# Substitutions in a nanobody against molybdopterin synthase

Target, the molybdopterin synthase catalytic subunit from *Candidatus* Methylacidithermus pantelleriae: MGRILTQRDGPMEISVRLTSHPLESWELSFPLDGSSGVVLVFYGVVRREEQNHWIEALHYEAYETMAKEELFRICQELGKRYPCQRVEVVHRVGKVPVGEASLGIRVFARHRSEALGLLTELVDRLKERVPIWKAPCTINNS

Starting nanobody: QVQLVESGGGLVQVGGSLRLSCVVSGSVSSLLVMGWYRQAPGKRREMVADIFSTGSILYAGSVKGRFTISRDNAKKTSYLQMNNVKPEDTGVYYCRLISDYAYWGQGTQVTVSS

Computed backbone of the complex, before any changes:
């Protein structure tokens, strides 16, 4: 065994995806090197009430290339302010039924304060800058 | 409640210029993308230009170098400056806003005549 792993100084790892497929569940897993004390998992889930109507699904549209680039850029900016180790972002495009997740974010960090801070600002910046939006919804008349 | 109102359409001679405006009224959560689309008779509606809240701009290849899109966030307004117009630019021009949803204007007719 050559050397003991030390606290990493490099930039935060970033993974960004858009997909038309249902989001895979992130299995509960522990970082192999023991460097993370926090793993946050956030899901944005489609609720059955939208704009005072009951719906069956939302349809997400995107400028996919620009959305991925902007998400990556947001993560880079936030990684300079919040010393997290890794962030993974996946947003679904196309039809997302009620009860399914349209957005998943996973954050690995040493401590909870930077992880919670990054997550909060990431969601805000996503809504402000990333060109992913809802097309007219399917109304479910009950 | 959200309304997009286009203005500035009309008749223009080949090689001429025309400026379209689109004002957003009502409450929106963001001005994420403001854009212009057009539809010629018998054709599908096609993208002309988009300007993003980040300042990024996309143009259709057929208008690049001739049309310029801009926006004024304080006035919730987008502009399409159409220069050196061609007969194939004739059509109904629609403004579009992307916020949490997509919103469309009613359209304004642009007719390029020789």
């Amino acid at each position: 065994m050559g050397r003991i792993l030390t606290q990493r100084d490099g930039p935060m790892e970033i993974s960004v995806r858009l997909t038309s497929h249902p989001l895979e569940s992130w299995e509960l897993s522990f970082p192999l090197d023991g460097s993370s004390g926090v793993v946050l998992v956030f899901y944005g889930v489609v609720r059955r009430e939208e704009q005072n109507h009951w719906i069956e699904a939302l349809h997400y549209e995107a400028y996919e290339t620009m959305a991925k680039e902007e998400l990556f850029r947001i993560c880079q900016e936030l990684g300079k302010r919040y010393p997290c180790q890794r962030v993974e972002v996946v947003h679904r495009v196309g039809k997302v039924p009620v009860g399914e997740a349209s957005l998943g974010i996973r954050v690995f960090a040493r401590h909870r304060s930077e992880a919670l801070g990054l997550l909060t600002e990431l969601v805000d910046r996503l809504k402000e800058r990333v060109p992913i939006w809802k097309a007219p919804c399917t109304i479910n008349n009950s | 409640q959200v309304q997009l109102v286009e203005s500035g359409g009309g008749l223009v001679q080949v090689g001429g210029s025309l400026r379209l405006s689109c004002v957003v009224s009502g409450s929106v959560s963001s001005l994420l993308v403001m854009g212009w689309y057009r539809q010629a008779p018998g054709k599908r509606r096609e993208m002309v230009a988009d300007i993003f809240s980040t300042g990024s701009i996309l143009y259709a290849g057929s208008v690049k170098g001739r049309f310029t899109i801009s926006r004024d966030n304080a006035k919730k307004t987008s502009y399409l400056q159409m220069n050196n117009v061609k007969p194939e630019d004739t059509g109904v021009y629609y403004c579009r806003l992307i916020s949490d949803y997509a919103y469309w204007g009613q359209g304004t007719q642009v007719t390029v005549s020789s």

The target's site includes helical residues Met66, Glu70, Arg73 and Lys127 to Arg129, strand residues Ile132 to Lys134, and loop residues Glu50, Gln51, Tyr63, Val130 and Pro131. Numbering runs sequentially along each chain, without an antibody scheme.

All structures and binding effects here come from prediction, not from experiment. Each candidate carries substitutions in the nanobody and is compared with the parent, the best design up to that point.

## Candidate 1

Q: What does p.Tyr101Ile do in CDR3?

A: It is predicted to be harmful. Tyr101 hydrogen-bonds to the target's Glu50 and rests against Glu50, Gln51 and Lys134, whereas isoleucine reaches only Lys134. The tyrosine's length and hydroxyl group probably suit this polar patch.

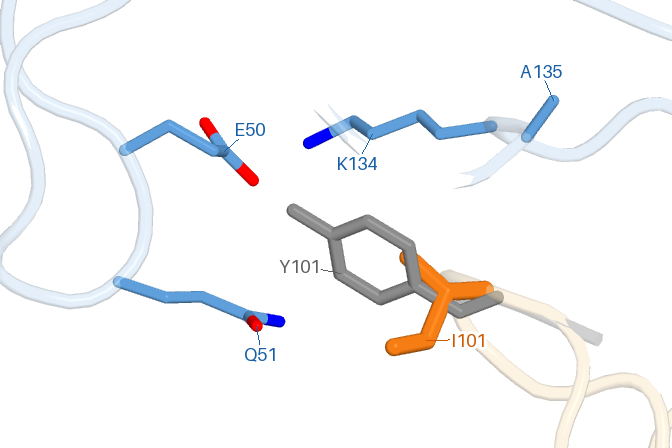
The p.Tyr101Ile substitution near the target's Glu50, Gln51 and Lys134, with the old side chain gray, the new one orange and target residues blue. These views use one predicted model apiece and draw its polar contacts as dashes; the description keeps to bonds found in a majority of the models.

## Candidate 2

Q: How does p.Ser56Thr + p.Asp100Leu fare?

A: This candidate is predicted to bind far worse. In the parent, Ser56 in CDR2 grazes the target's Met66, and Asp100 in CDR3 makes a backbone-to-backbone hydrogen bond with the target's Lys134. The new complex cannot be modelled reliably. Losing an acid near a lysine may matter, but neither substitution is tested alone.

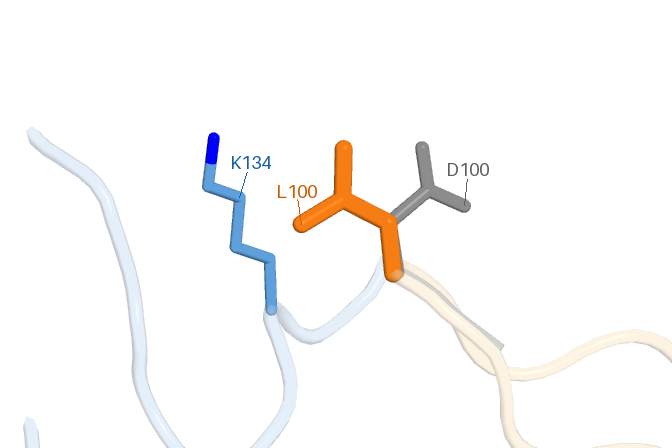
The p.Asp100Leu substitution beside the target's Lys134.

## Candidate 3

Q: What follows from p.Thr54Gln in CDR2?

A: The substitution is predicted to be harmless. Thr54 lies against the target's Arg129, while the longer glutamine meets the target's Glu70 instead. The exchange appears to be an even one.

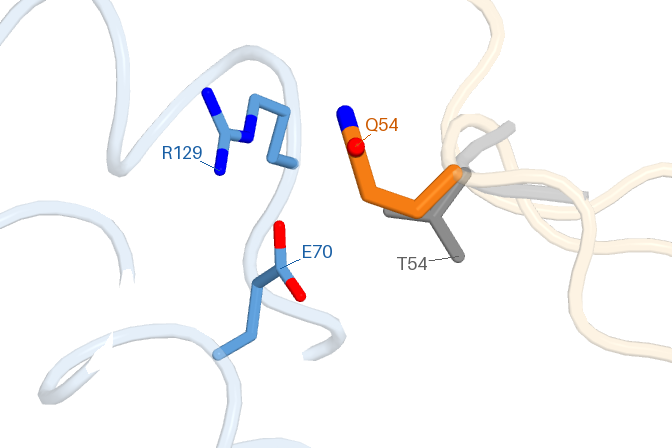
The p.Thr54Gln substitution with the target's Glu70 and Arg129.

## Candidate 4

Q: How does CDR2 respond to p.Phe52Tyr + p.Ser53His?

A: The pair is predicted to be harmful. The parent's Phe52 nestles among the target's Tyr63, Met66 and Pro131, and its Ser53 hydrogen-bonds to the backbone of the target's Glu128. The candidate's placement is uncertain, so a polar hydroxyl in a greasy patch and crowding by histidine are only possible explanations.

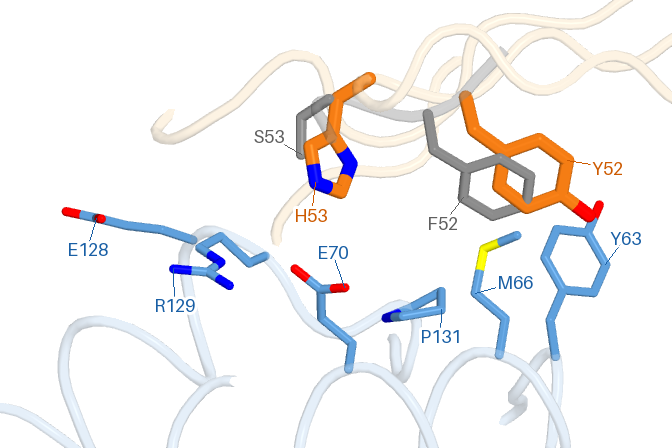
The p.Phe52Tyr + p.Ser53His substitutions near the target's Tyr63, Met66, Glu128 and Pro131.

## Candidate 5

Q: What is the effect of p.Leu32Ala in CDR1?

A: Predicted binding is about unchanged. Leu32 covers the target's Arg129, Val130 and Pro131, while alanine only skims Glu128 to Val130. The nanobody's Ser53 loses its hydrogen bond to the target's Glu128, but its Ser30 settles against that residue, perhaps compensating. A large side chain seems unnecessary at position 32.

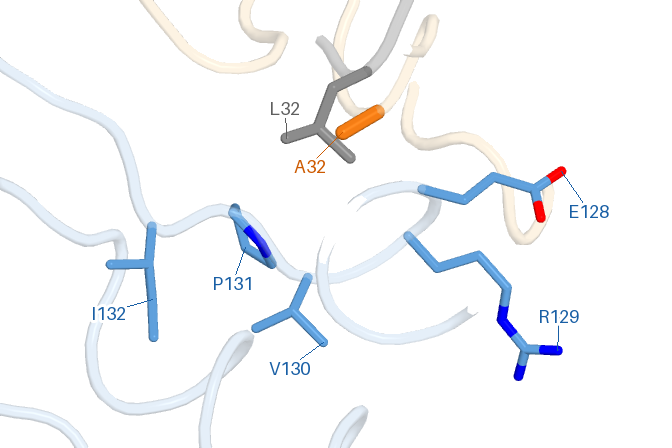
The p.Leu32Ala substitution along the target's Glu128 to Ile132.

## Candidate 6

Q: What happens with p.Ser99Lys + p.Asp100Arg in CDR3?

A: The nanobody is predicted to bind worse. The parent's Ser99 brushes the target's Trp133, and its Asp100 bonds through the backbone to the target's Lys134. No dependable arrangement emerges for the candidate. Added positive charge could be repelled by the target's Lys127 and Lys134, though this is conjecture.

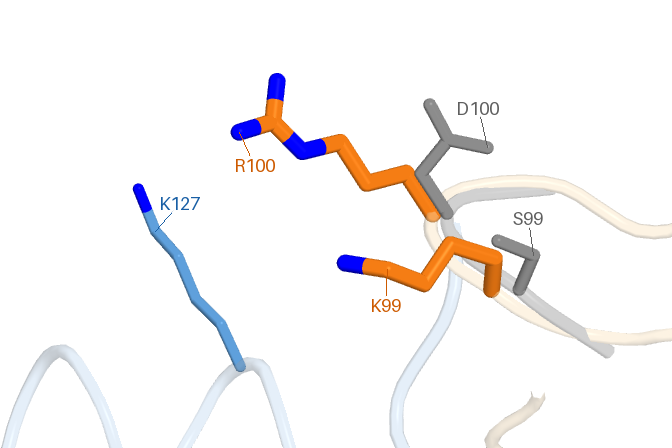
The p.Ser99Lys + p.Asp100Arg substitutions with the target's Lys127.

## Candidate 7

Q: And p.Leu58Tyr in CDR2?

A: It is predicted to be neutral. Leu58 touches the target's Tyr63 and Met66, and tyrosine retains only Met66. Either side chain apparently offers the methionine enough nonpolar surface.

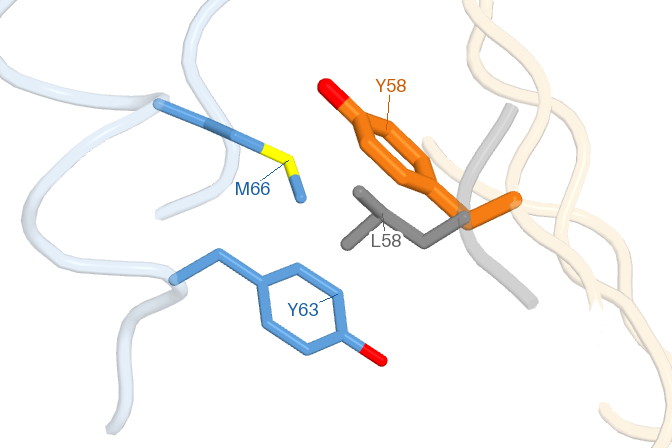
The p.Leu58Tyr substitution next to the target's Tyr63 and Met66.

## Candidate 8

Q: What comes of p.Leu32Val + p.Ala102Gln?

A: This pair is predicted to be helpful, and the candidate becomes the parent. In CDR1, valine keeps leucine's contacts with the target's Arg129 and Pro131 but gives up Val130, and the nanobody's Ser30 gains a hydrogen bond to the backbone of the target's Lys127. In CDR3, Gln102 stays as peripheral to the target's Trp133 and Lys134 as alanine was. The smaller valine may let CDR1 settle differently, but the credit cannot be divided.

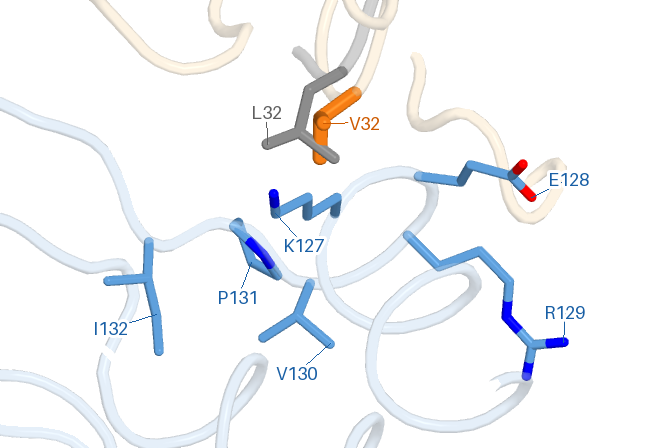
The p.Leu32Val substitution along the target's Lys127 to Ile132.

## Candidate 9

Q: How does p.Val32Leu + p.Ser53Asn compare?

A: It is predicted to bind worse. Leucine regains the target's Val130, and asparagine preserves serine's hydrogen bond to the backbone of the target's Glu128. However, the nanobody's Ser30 loses its bond to the target's Lys127. That fits the idea that residue 32 influences how CDR1 sits, although Asn53 may contribute.

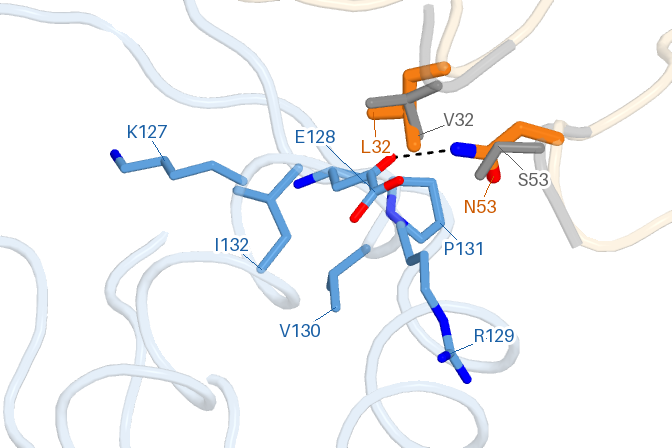
The p.Val32Leu + p.Ser53Asn substitutions with the target's Lys127 to Ile132.

## Candidate 10

Q: What does p.Ser53Gln + p.Arg96Tyr bring?

A: The combination is predicted to be very harmful. It replaces two hydrogen-bonding residues: Ser53 in CDR2, which meets the backbone of the target's Glu128, and Arg96 in CDR3, which meets the target's Tyr63. Bulkier or stiffer replacements may not reproduce those bonds, but the modelled complex is too uncertain to tell.

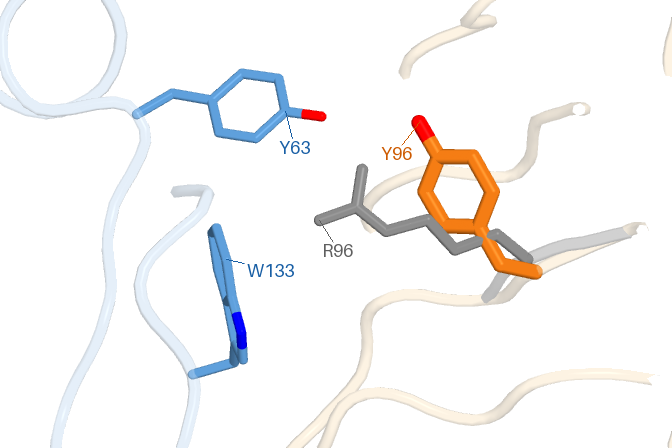
The p.Arg96Tyr substitution, overlaid on the parent's pose, with the target's Tyr63 and Trp133.

## Candidate 11

Q: What about p.Tyr101Arg + p.Gln102Leu in CDR3?

A: This candidate is predicted to bind much worse. Arg101 forms a salt bridge with the target's Glu50, but loses tyrosine's close fit against Glu50, Gln51 and Lys134. Leu102 leans on the target's Trp133, which glutamine only grazed. In CDR2, Leu58 gains contact with the target's Tyr63, while Thr54 leaves the target's Arg129. The salt bridge may be a poor replacement for the ring, though Leu102 could share the blame.

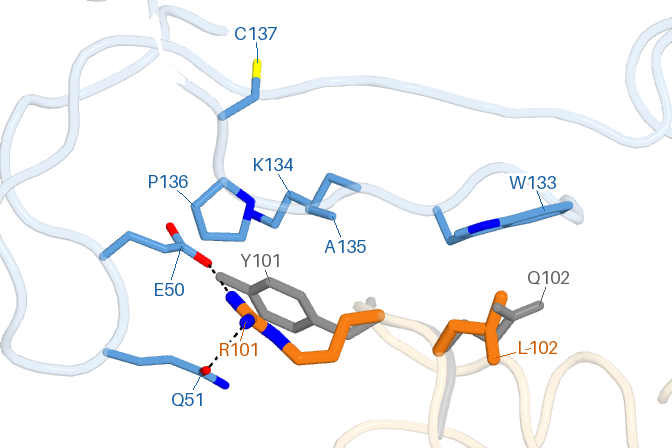
The p.Tyr101Arg + p.Gln102Leu substitutions near the target's Glu50, Gln51, Trp133 and Lys134.

## Candidate 12

Q: What results from p.Ser56Asn + p.Asp100Glu?

A: Together they are predicted to be harmless, and neither is carried forward here. Asn56 reaches the target's Met66, where serine had no steady contact. Glu100 keeps the backbone bond to the target's Lys134 and adds a salt bridge and side-chain contact with it. It also approaches the target's Glu50, where repulsion may offset the gains.

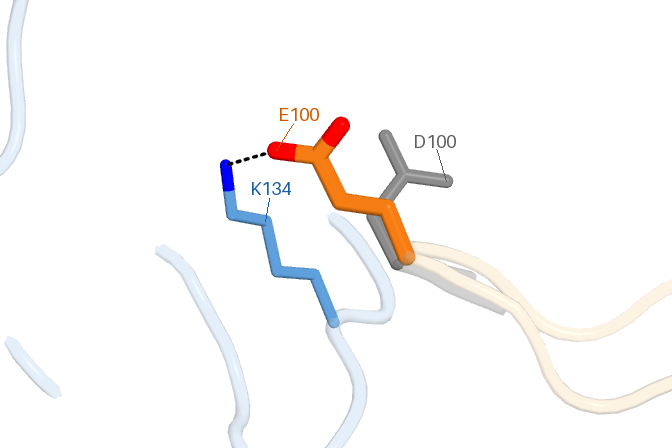
The p.Asp100Glu substitution beside the target's Lys134.

## Candidate 13

Q: How does p.Ser30Gly + p.Tyr101Arg fare?

A: It is predicted to bind far worse. The substitutions remove the CDR1 serine that bonds to the target's Lys127 backbone and the CDR3 tyrosine that engages the target's Glu50, Gln51 and Lys134. No trustworthy complex results. Arg101, shared with candidate 11, is the likelier cause.

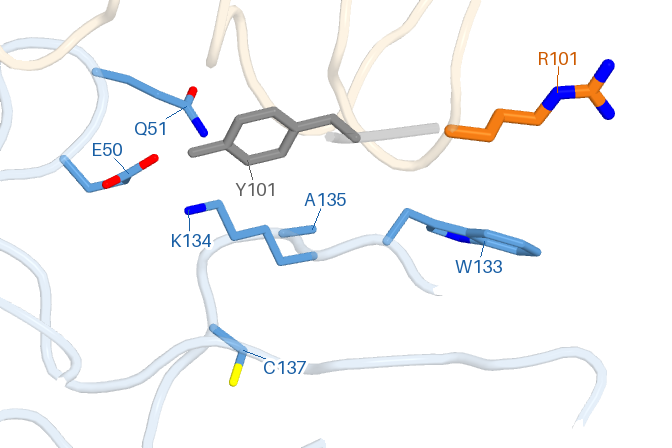
The p.Tyr101Arg substitution near the target's Glu50, Gln51 and Lys134.

## Candidate 14

Q: What does p.Thr54Ser + p.Asp100Glu do?

A: The pair is predicted to be helpful and is kept in the new parent. Thr54 lay against the target's Glu70 and Arg129, whereas serine only skims Glu70. Glu100 again adds a salt bridge to the target's Lys134 while nearing Glu50, and the nanobody's Val32 picks up the target's Val130. Since Glu100 makes the same contacts in candidate 12 without a predicted gain, its accompanying substitution seems to matter, for reasons the contacts leave unclear.

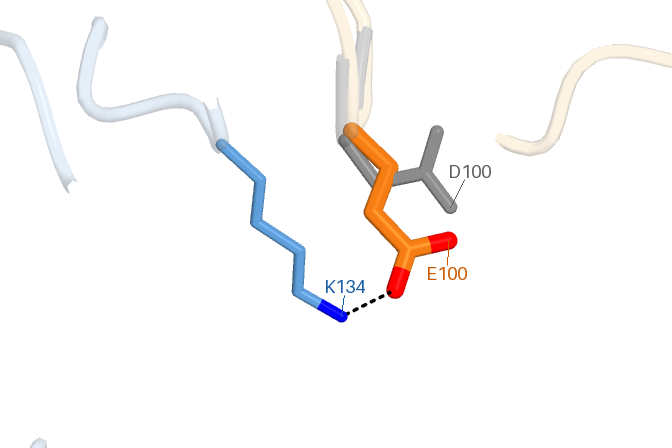
The p.Asp100Glu substitution with the target's Lys134.

## Candidate 15

Q: What happens with p.Ser30Gly alone?

A: The nanobody is predicted to bind better, and this candidate becomes the parent. Ser30 bonded to the backbone of the target's Lys127 and touched Glu128, while glycine has little contact with either. The nanobody's Ser29 takes over, resting against Lys127 and bonding to its backbone. Its Ser53 now bonds to the target's Arg129 backbone, and its Glu100 is no longer close to the target's Glu50. Glycine's flexibility probably permits this adjustment, and the result strengthens the case against Arg101 in candidate 13.

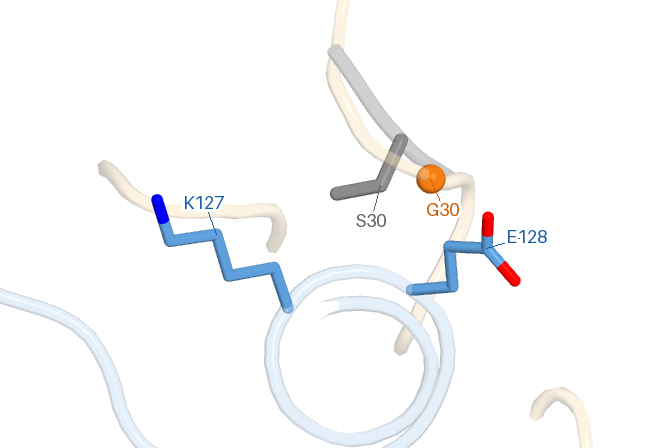
The p.Ser30Gly substitution by the target's Lys127 and Glu128.

## Candidate 16

Q: How does CDR2 respond to p.Phe52His + p.Ser53Asn?

A: These substitutions are predicted to be harmful. Of phenylalanine's partners on the target, histidine keeps Met66 but loses Tyr63 and Pro131. Asn53 lies against the target's Arg129 and shifts its hydrogen bond from that residue's backbone to Glu128's. The nanobody's Leu58 also loses the target's Met66. Thinner hydrophobic contact is a plausible cause, although Asn53 also appears in candidate 9.

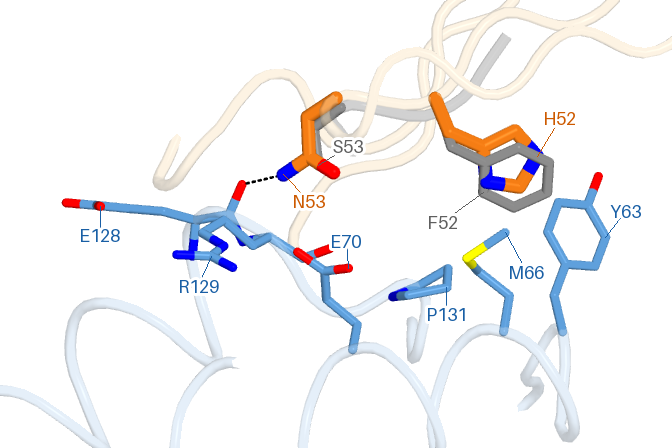
The p.Phe52His + p.Ser53Asn substitutions near the target's Tyr63, Met66, Glu128, Arg129 and Pro131.

## Candidate 17

Q: What follows from p.Ser29His + p.Val33Ile in CDR1?

A: This candidate is predicted to bind far worse. His29 still touches the target's Lys127 but lacks serine's hydrogen bond to its backbone. Ile33 meets the target's Pro131 in place of valine's partner Tyr63, and the nanobody's Val32 gains the target's Glu128. The larger side chains may displace the loop, and either could be responsible.

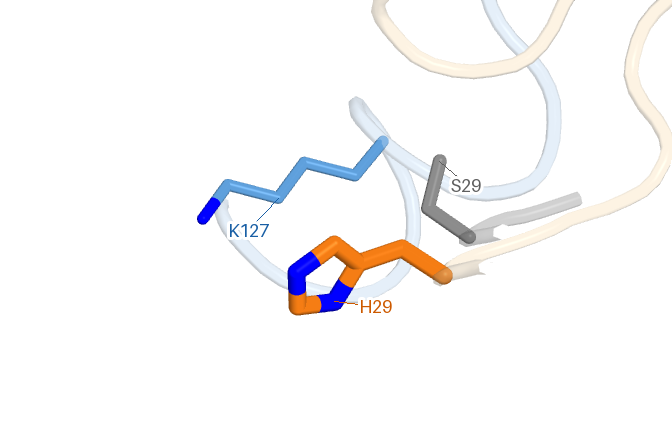
The p.Ser29His substitution beside the target's Lys127.

## What the predictions favor

The best design is candidate 15, which carries p.Ser30Gly + p.Leu32Val + p.Thr54Ser + p.Asp100Glu + p.Ala102Gln. It is predicted to bind far better than the starting nanobody, with a confidently modelled interface.

Final nanobody: QVQLVESGGGLVQVGGSLRLSCVVSGSVSGLVVMGWYRQAPGKRREMVADIFSSGSILYAGSVKGRFTISRDNAKKTSYLQMNNVKPEDTGVYYCRLISEYQYWGQGTQVTVSS

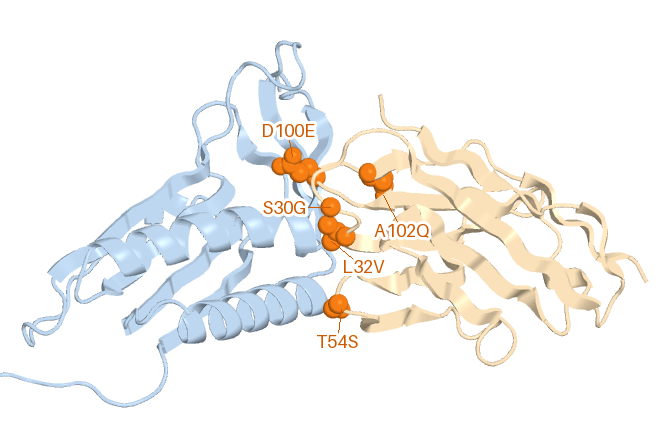
The final complex, with the target pale blue, the nanobody pale orange and side chains that differ from the start as orange spheres.

Around the target's Tyr63, Met66 and Pro131, the predictions favor nonpolar side chains: the nanobody's Phe52, supported by Val32, Val33 and Leu58. The nanobody's Asp50 and Arg96 supply hydrogen bonds to Tyr63, and its Ile98 covers the target's Trp133, though Asp50 and Ile98 are never varied.

Along the target's Lys127 to Arg129, small residues are favored. The nanobody's Ser29 and Ser53 bond to the backbone there, and Gly30 appears to let them settle. In CDR3, the predictions favor Tyr101 against the target's Glu50, Gln51 and Lys134, and an acid at position 100, where glutamate can pair with Lys134.

Positions 54 and 58 of the nanobody tolerate some variation. The substitutions to avoid are isoleucine or arginine at 101 and, on evidence from pairs only, more polar rings at 52, larger residues at 29, 33 or 53, tyrosine at 96, and leucine or positive charge at 100.